The starting design was a 124-residue nanobody set against a helical surface of a DUF3077 domain-containing protein from Pseudomonas. Every structure and binding outcome described here came from computational prediction, with nothing measured at the bench.

Target: MDRYEPVNKSGITNAPTEELIKSMSQVAATLRSSFTLLLSAAVRLAEAGQDEEASGLVKLAKVIEDAEDTMRIHTKDASEGKIVKLNLH

Starting nanobody: QVQLVESGGGLVQAGGSLRLSCAASERIDDFWAMGWFRQAPGKEREFVAAIFGRRAFTDYADSVKGRFTISRDNNKNTISLQMNSLKPEDTAVYYCAADSAPRYSRREEYYDHWGQGTQVTVSS

Modelled complex:
């Protein structure tokens, strides 16, 4: 049973949109964990004298940080009713 | 031109606490990394702590880990260094530094912008 009744875009959320919010939040959390892991690994590589490899991991971490920001923006928009997933059919 | 200005240095007894601040003339959101280095008399400048990226990944030198905390306040456009359990060997000039490029380093040559430094003296 859904916590919220289905709505036609006049409400804040509906069950399909709530499910989307949960999915996007999980992806954002995974990206956050990946960012931390990459920077931790870059520390170890730099301490081992592998500066070029450490720099490569930091560049990837920056890309992941940007991706998390994008995902959280969409998650916020859906939570505020600016993005709605419809159950068509 | 970016200007970094440190404040909060001074004389403190061993075991005491001190909080350093660094104000930036440009938005600190524009830097990939900001951090603190220090130089004791007759020694090379060494890494203390830094914050990397918008998610504020923090890194600390082993000698200060657990005693020092770096923080960032985007609203005040500052970074800070809370220094607890101070020891005489923490006596140094402390410098604020910033790097715009997305790279990791505890090496001072990667930081493009530097403050003038603030003296911290820890008496026994």
């Amino acid at each position: 049973m859904d916590r919220y009744e289905p709505v036609n875009k006049s409400g804040i959320t509906n069950a399909p949109t709530e499910e989307l919010i949960k999915s996007m939040s999980q992806v954002a959390a995974t990206l956050r964990s990946s960012f931390t892991l990459l920077l931790s690994a870059a520390v170890r590589l730099a301490e081992a004298g592998q500066d070029e490899e450490a720099s490569g991991l930091v560049k990837l971490a920056k890309v992941i940080e940007d991706a998390e920001d994008t995902m959280r923006i969409h998650t916020k928009d859906a939570s505020e009713g600016k993005i709605v997933k419809l159950n068509l059919h | 031109q970016v200007q970094l200005v440190e404040s909060g240095g001074g004389l403190v007894q061993a075991g005491g606490s001190l909080r350093l601040s660094c104000a930036a003339s440009e938005r600190i959101d524009d830097f990939w990394a900001m951090g603190w280095f220090r130089q004791a008399p007759g020694k090379e400048r060494e890494f203390v702590a830094a914050i990397f990226g918008r998610r504020a990944f923090t890194d600390y030198a082993d000698s200060v880990k657990g005693r020092f905390t770096i923080s960032r306040d985007n609203n005040k456009n500052t970074i800070s260094l809370q220094m607890n359990s101070l020891k005489p060997e923490d006596t140094a000039v402390y410098y604020c530094a910033a790097d715009s490029a997305p790279r990791y380093s505890r090496r001072e040559e990667y930081y493009d912008h530097w403050g003038q430094g603030t003296q911290v003296t820890v008496s026994s």

With each chain numbered sequentially, rather than by an antibody scheme, the nanobody's W32 in CDR1 lay against target F35, V58 and K62. In CDR2, R54 and R55 faced an acidic patch formed by target E65, D66, E68 and D69, while F57 covered target F35, L39, S40 and V43. CDR3 set P102 against target K62 and Y104 against target A42, V43 and A46, and its R106 and R107 paired with target E47 and D51. All substitutions were in the nanobody, each design being built on and compared with the best so far, the incumbent.

The first design was R54L. The arginine formed salt bridges with target E65, D66 and D69, plus a backbone hydrogen bond to E65. The substitution was predicted to disfavor binding. The model found no reliable placement for the variant, probably because leucine offers those carboxylates no charge to pair with.

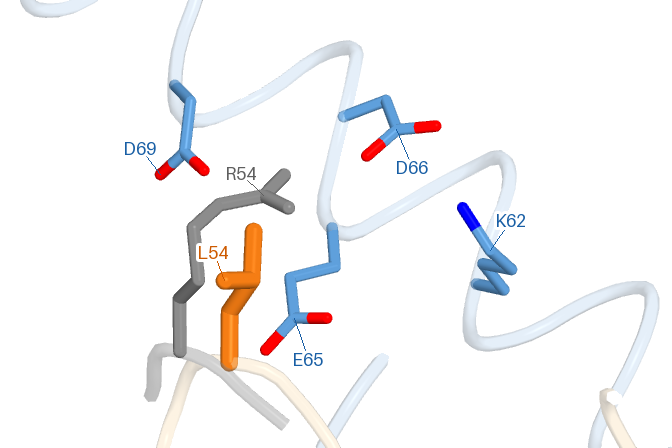
R54L beside target K62, E65, D66 and D69, with the old side chain gray, the new one orange and target residues blue. Throughout, dashed lines are the polar contacts of just the one model drawn; a bond that most other predictions lack is treated as absent in the text.

F52T/R54E changed the same arginine along with a CDR2 phenylalanine that grazed target F35 and L39. This variant was expected to be far less able to bind. Its position on the target was again uncertain. Glutamate should be repelled by the acidic patch, though the loss of the ring may also have contributed.

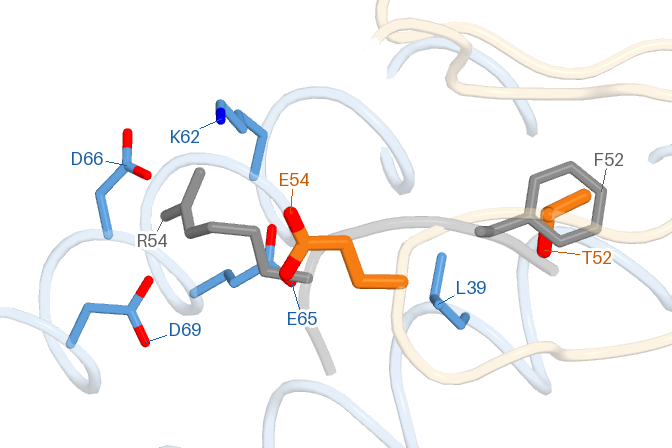
F52T/R54E with target L39, K62, E65, D66 and D69.

D29S replaced a CDR1 aspartate that had no lasting contact with the target. Predicted binding was essentially unchanged. Serine made no steady contact either, so the charge here seemed to matter little.

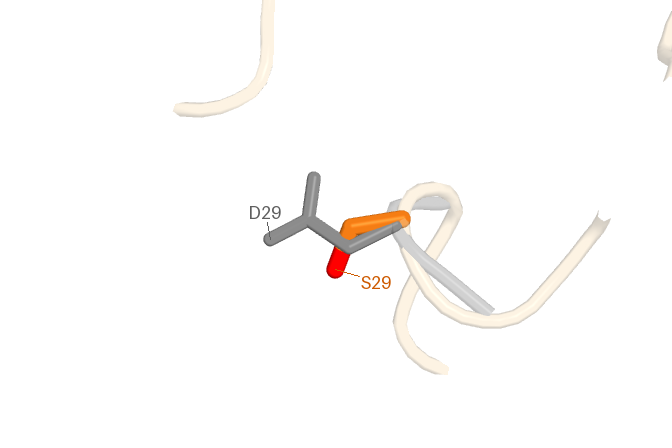
D29S, with no target residue near enough to show.

A101I enlarged a CDR3 residue that also sat off the interface. According to the model, it likely had no effect on binding. Isoleucine did not engage the target, and the salt bridge from nanobody R107 to target D51 disappeared at no evident cost.

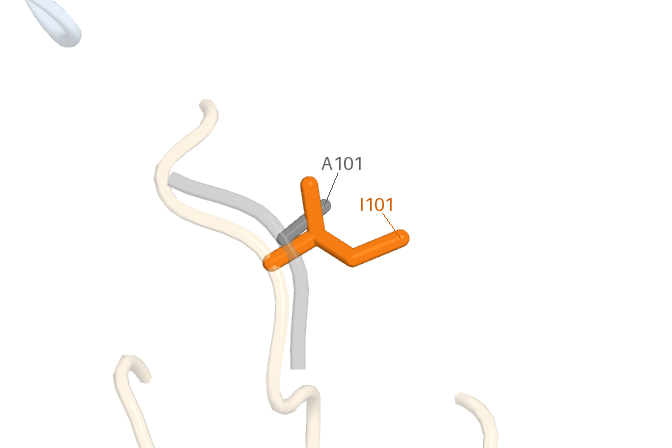
A101I, with no target residue in range.

F57Y added a hydroxyl to the ring covering target F35, L39, S40 and V43. The substitution was computed to be binding-neutral. Tyrosine held on to target L39 and V43, suggesting that either aromatic ring could serve. The starting design remained the incumbent.

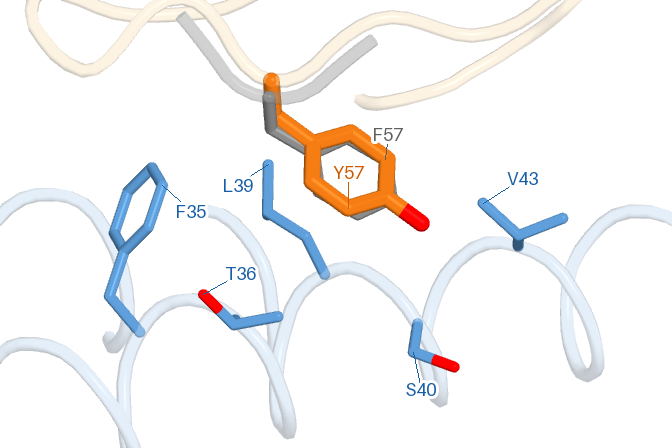
F57Y against target F35, T36, L39, S40 and V43.

A33V altered the CDR1 residue next to W32, an alanine without steady target contact. The variant was predicted to be better able to bind, and became the incumbent. Valine did not engage the target itself, but nanobody F52 settled against target L39 and nanobody D59 against target V43, while W32 and F57 let go of target F35. The larger side chain may have worked indirectly, by adjusting how the loops sat.

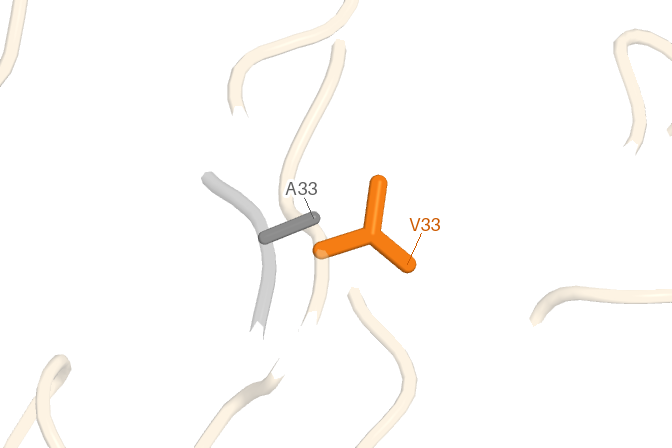
A33V, with no target residue close enough to draw.

F57L/Y110L swapped two aromatics for leucine: F57, now lying across target T36, L39, S40 and V43, and Y110 in CDR3, which rested on target D51. Modelled binding deteriorated. L57 reached only target F35 and L39, and L110 lost touch with the target. Reduced surface coverage was a plausible cause, but the two substitutions could not be separated.

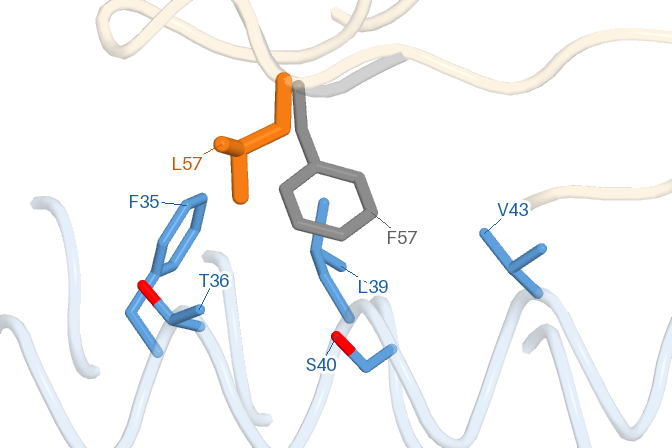
F57L with target F35, T36, L39, S40 and V43.

P102G removed the CDR3 proline that leaned on target K62. The model indicated that this likely diminished binding by a wide margin. No dependable binding arrangement emerged. Glycine gives up nonpolar surface and frees the backbone, and either could have unsettled the loop.

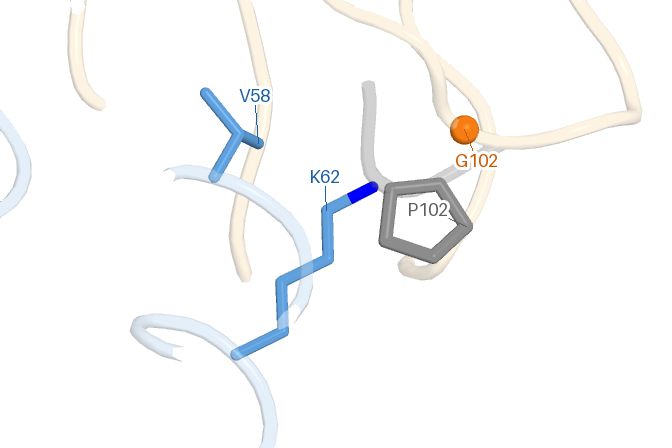
P102G near target V58 and K62.

F52G stripped away the ring that now met target L39. This was predicted to disfavor binding. Glycine made no steady contact, and nearby R54 lost its backbone hydrogen bond to target E65 and its salt bridge with target D66. The ring probably both covered hydrophobic surface and supported CDR2.

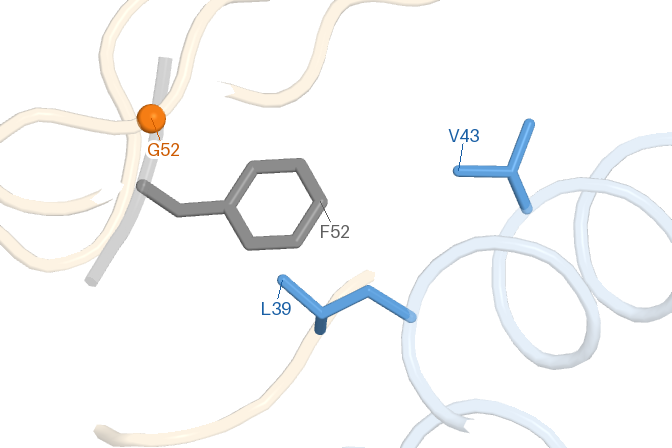
F52G facing target L39 and V43.

F57S put a small polar residue in place of the ring spanning target T36, L39, S40 and V43. The variant was expected to be much less able to bind. Serine only brushed target F35 and L39. Given that tyrosine had been tolerated, this largely nonpolar stretch of helix appeared to need a broad side chain over it.

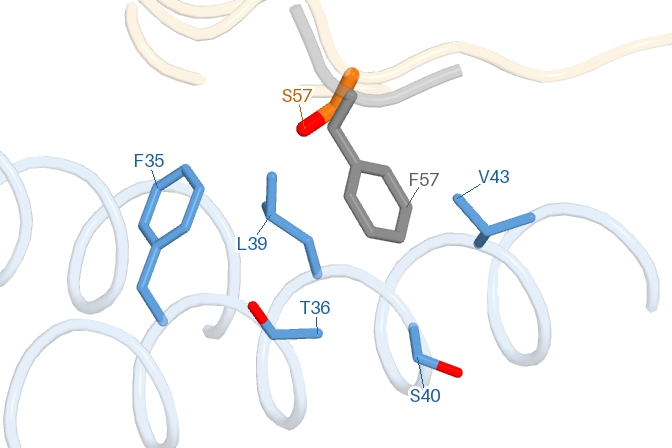
F57S with target F35, T36, L39, S40 and V43.

R55A shortened the CDR2 arginine that formed salt bridges with target E68 and D69 and lay along target R32, F35 and E65. Computed binding stayed about the same. Alanine kept only the contact with target F35, while nanobody F52 gained one with target V43. Perhaps relief from the like charge of target R32 offset the lost salt bridges.

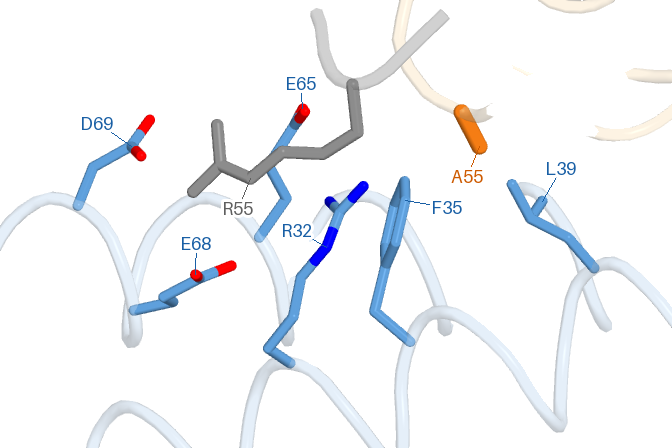
R55A among target R32, F35, L39, E65, E68 and D69.

R55K exchanged that arginine, the partner of target E68 and D69, for another positive residue. By the model's account, this likely diminished binding. Lysine kept the salt bridges and stayed close to target R32, losing only the packing against target E65. Since alanine had lost more without penalty, the contacts did not explain the result.

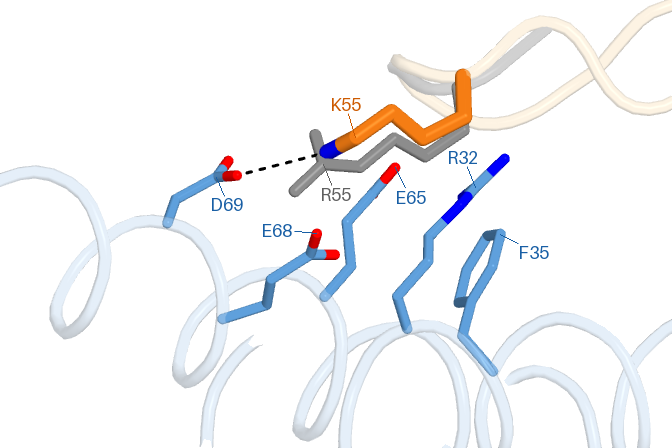
R55K beside target R32, F35, E65, E68 and D69.

G53Y/R103I changed a CDR2 glycine that skimmed target E65 and a CDR3 arginine in faint contact with target S55 and V58. The pair was predicted to disfavor binding. I103 lay against target S55, but Y53 found no steady partner, and nanobody R54 lost its backbone hydrogen bond to target E65. Tyrosine may have distorted CDR2, although neither substitution was tested alone.

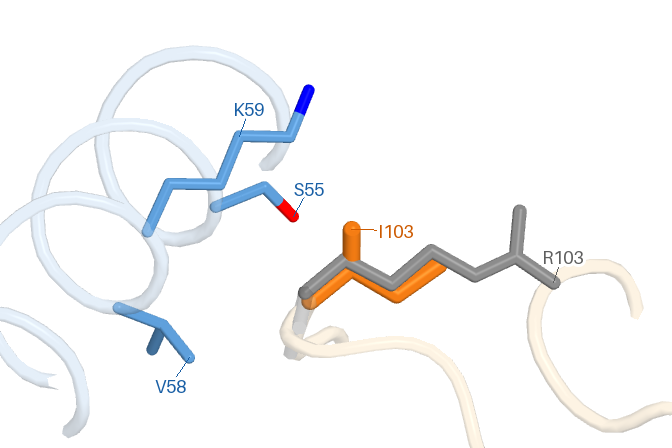
R103I near target S55, V58 and K59.

D59F/R107K replaced a CDR2 aspartate that touched target V43 near the like-charged E47, and the arginine paired with target D51. The variant was expected to be far less able to bind. The model could not place it with confidence. A bulky ring might have crowded target V43, or lysine might have been a poor stand-in, and the result could not distinguish these.

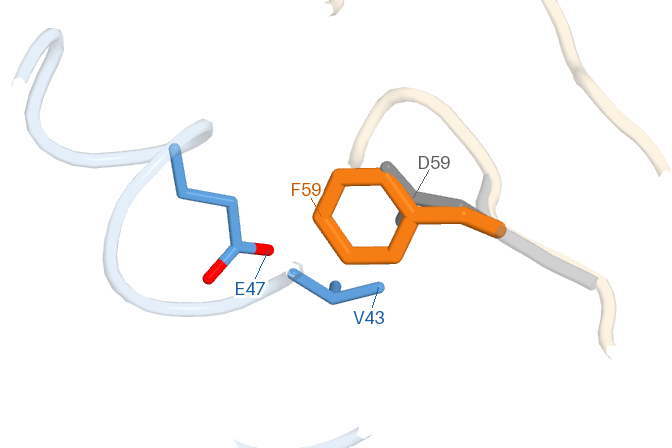
D59F laid onto the earlier design's pose, with target V43 and E47.

P102V/E108D revisited the proline against target K62 and shortened a CDR3 glutamate that had no steady contact. Predicted binding improved, and the incumbent now carried both substitutions alongside A33V. V102 nestled against target V58, K59 and K62, whereas D108 stayed off the interface, and nanobody R106 lost its salt bridge with target E47. Valine plausibly suited target V58 and the nonpolar stems of the lysines, but the gain belonged to the pair.

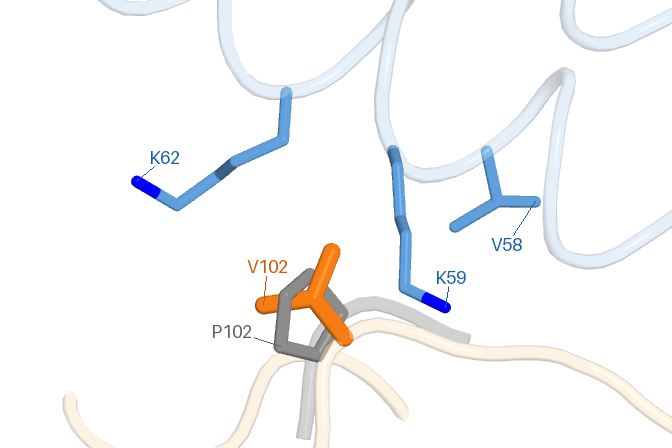
P102V against target V58, K59 and K62.

R54K/R55L changed both arginines that bridged to the target's acidic patch. The model suggested that this likely diminished binding. K54 kept the salt bridge with target D69 but not those with E65 and D66, and L55 touched only target R32 and F35. Thinner charge pairing may have contributed.

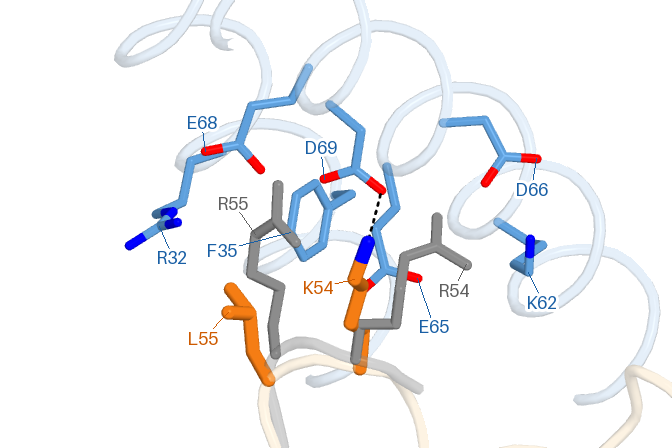
R54K/R55L with target R32, F35, K62, E65, D66, E68 and D69.

R55L alone removed the arginine paired with target E68 and D69 while leaving R54 intact. It was computed to disfavor binding. Leucine again met only target R32 and F35, so R54K was not needed to produce a decline. With alanine tolerated on an earlier incumbent, lost charge was an incomplete explanation; leucine may simply have fitted this polar spot poorly.

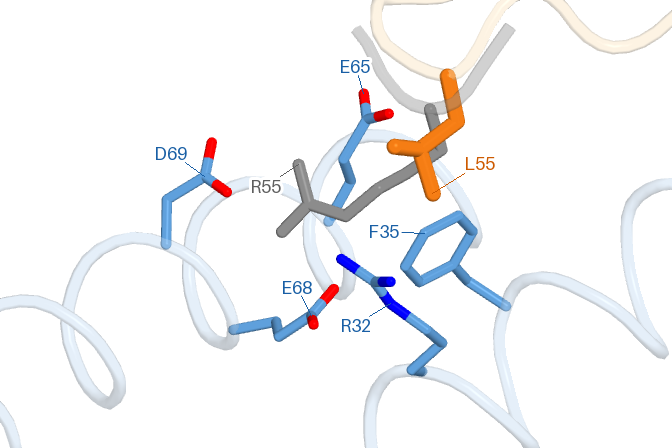
R55L beside target R32, F35, E65, E68 and D69.

R103G removed the CDR3 side chain that lightly touched target S55 and V58. The variant was predicted to be better able to bind, and it became the incumbent. Glycine's own contacts were just as faint, but nanobody W32 gained target A61 and E65, and nanobody F52 reached target V58. Less bulk or a more flexible backbone may have let these neighbors settle closer.

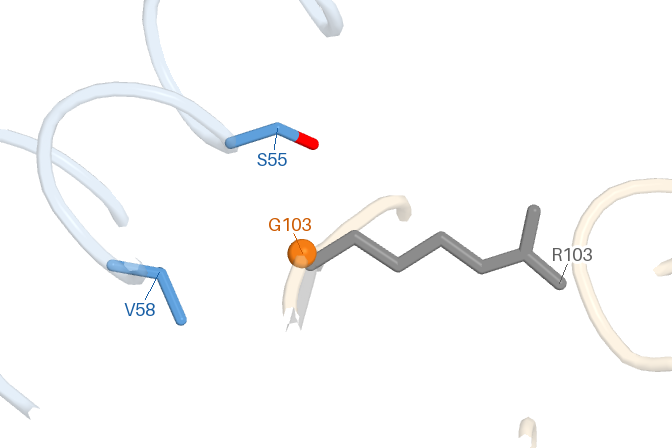
R103G near target S55 and V58.

The best design overall was therefore A33V/P102V/R103G/E108D, with a confidently modelled interface and far better predicted binding than the start.

Final nanobody: QVQLVESGGGLVQAGGSLRLSCAASERIDDFWVMGWFRQAPGKEREFVAAIFGRRAFTDYADSVKGRFTISRDNNKNTISLQMNSLKPEDTAVYYCAADSAVGYSRRDEYYDHWGQGTQVTVSS

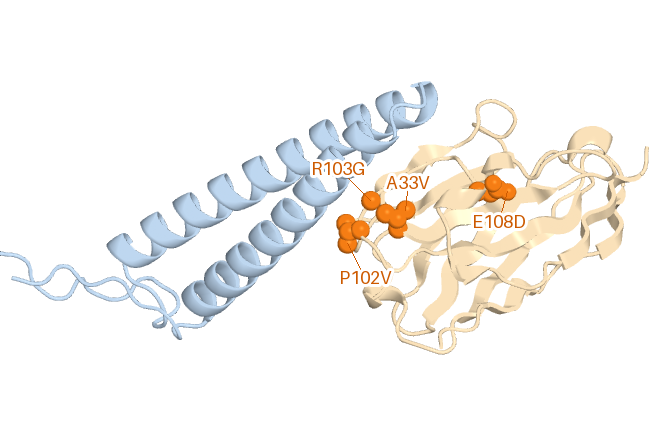
The final complex, with the target pale blue, the nanobody pale orange and the side chains that differ from the start as orange spheres.

For this target, the predictions favored aromatic cover over the hydrophobic surface around F35, L39, V43 and V58, supplied by nanobody W32, F52 and either phenylalanine or tyrosine at 57. They also favored arginine at nanobody position 54, facing target E65, D66 and D69. At 55, arginine or alanine served, but lysine and leucine did not. In CDR3, the preferred arrangement was valine at 102 against target V58, K59 and K62 (tested only with E108D) followed by glycine, while Y104, S105, R106 and R107 met the region around target A46, E47, D51 and S55. Away from direct contact, valine was preferred to alanine at nanobody position 33. The choices the predictions argued against were a nonpolar or acidic residue at 54, glycine at 52 or 102, and a small polar residue at 57.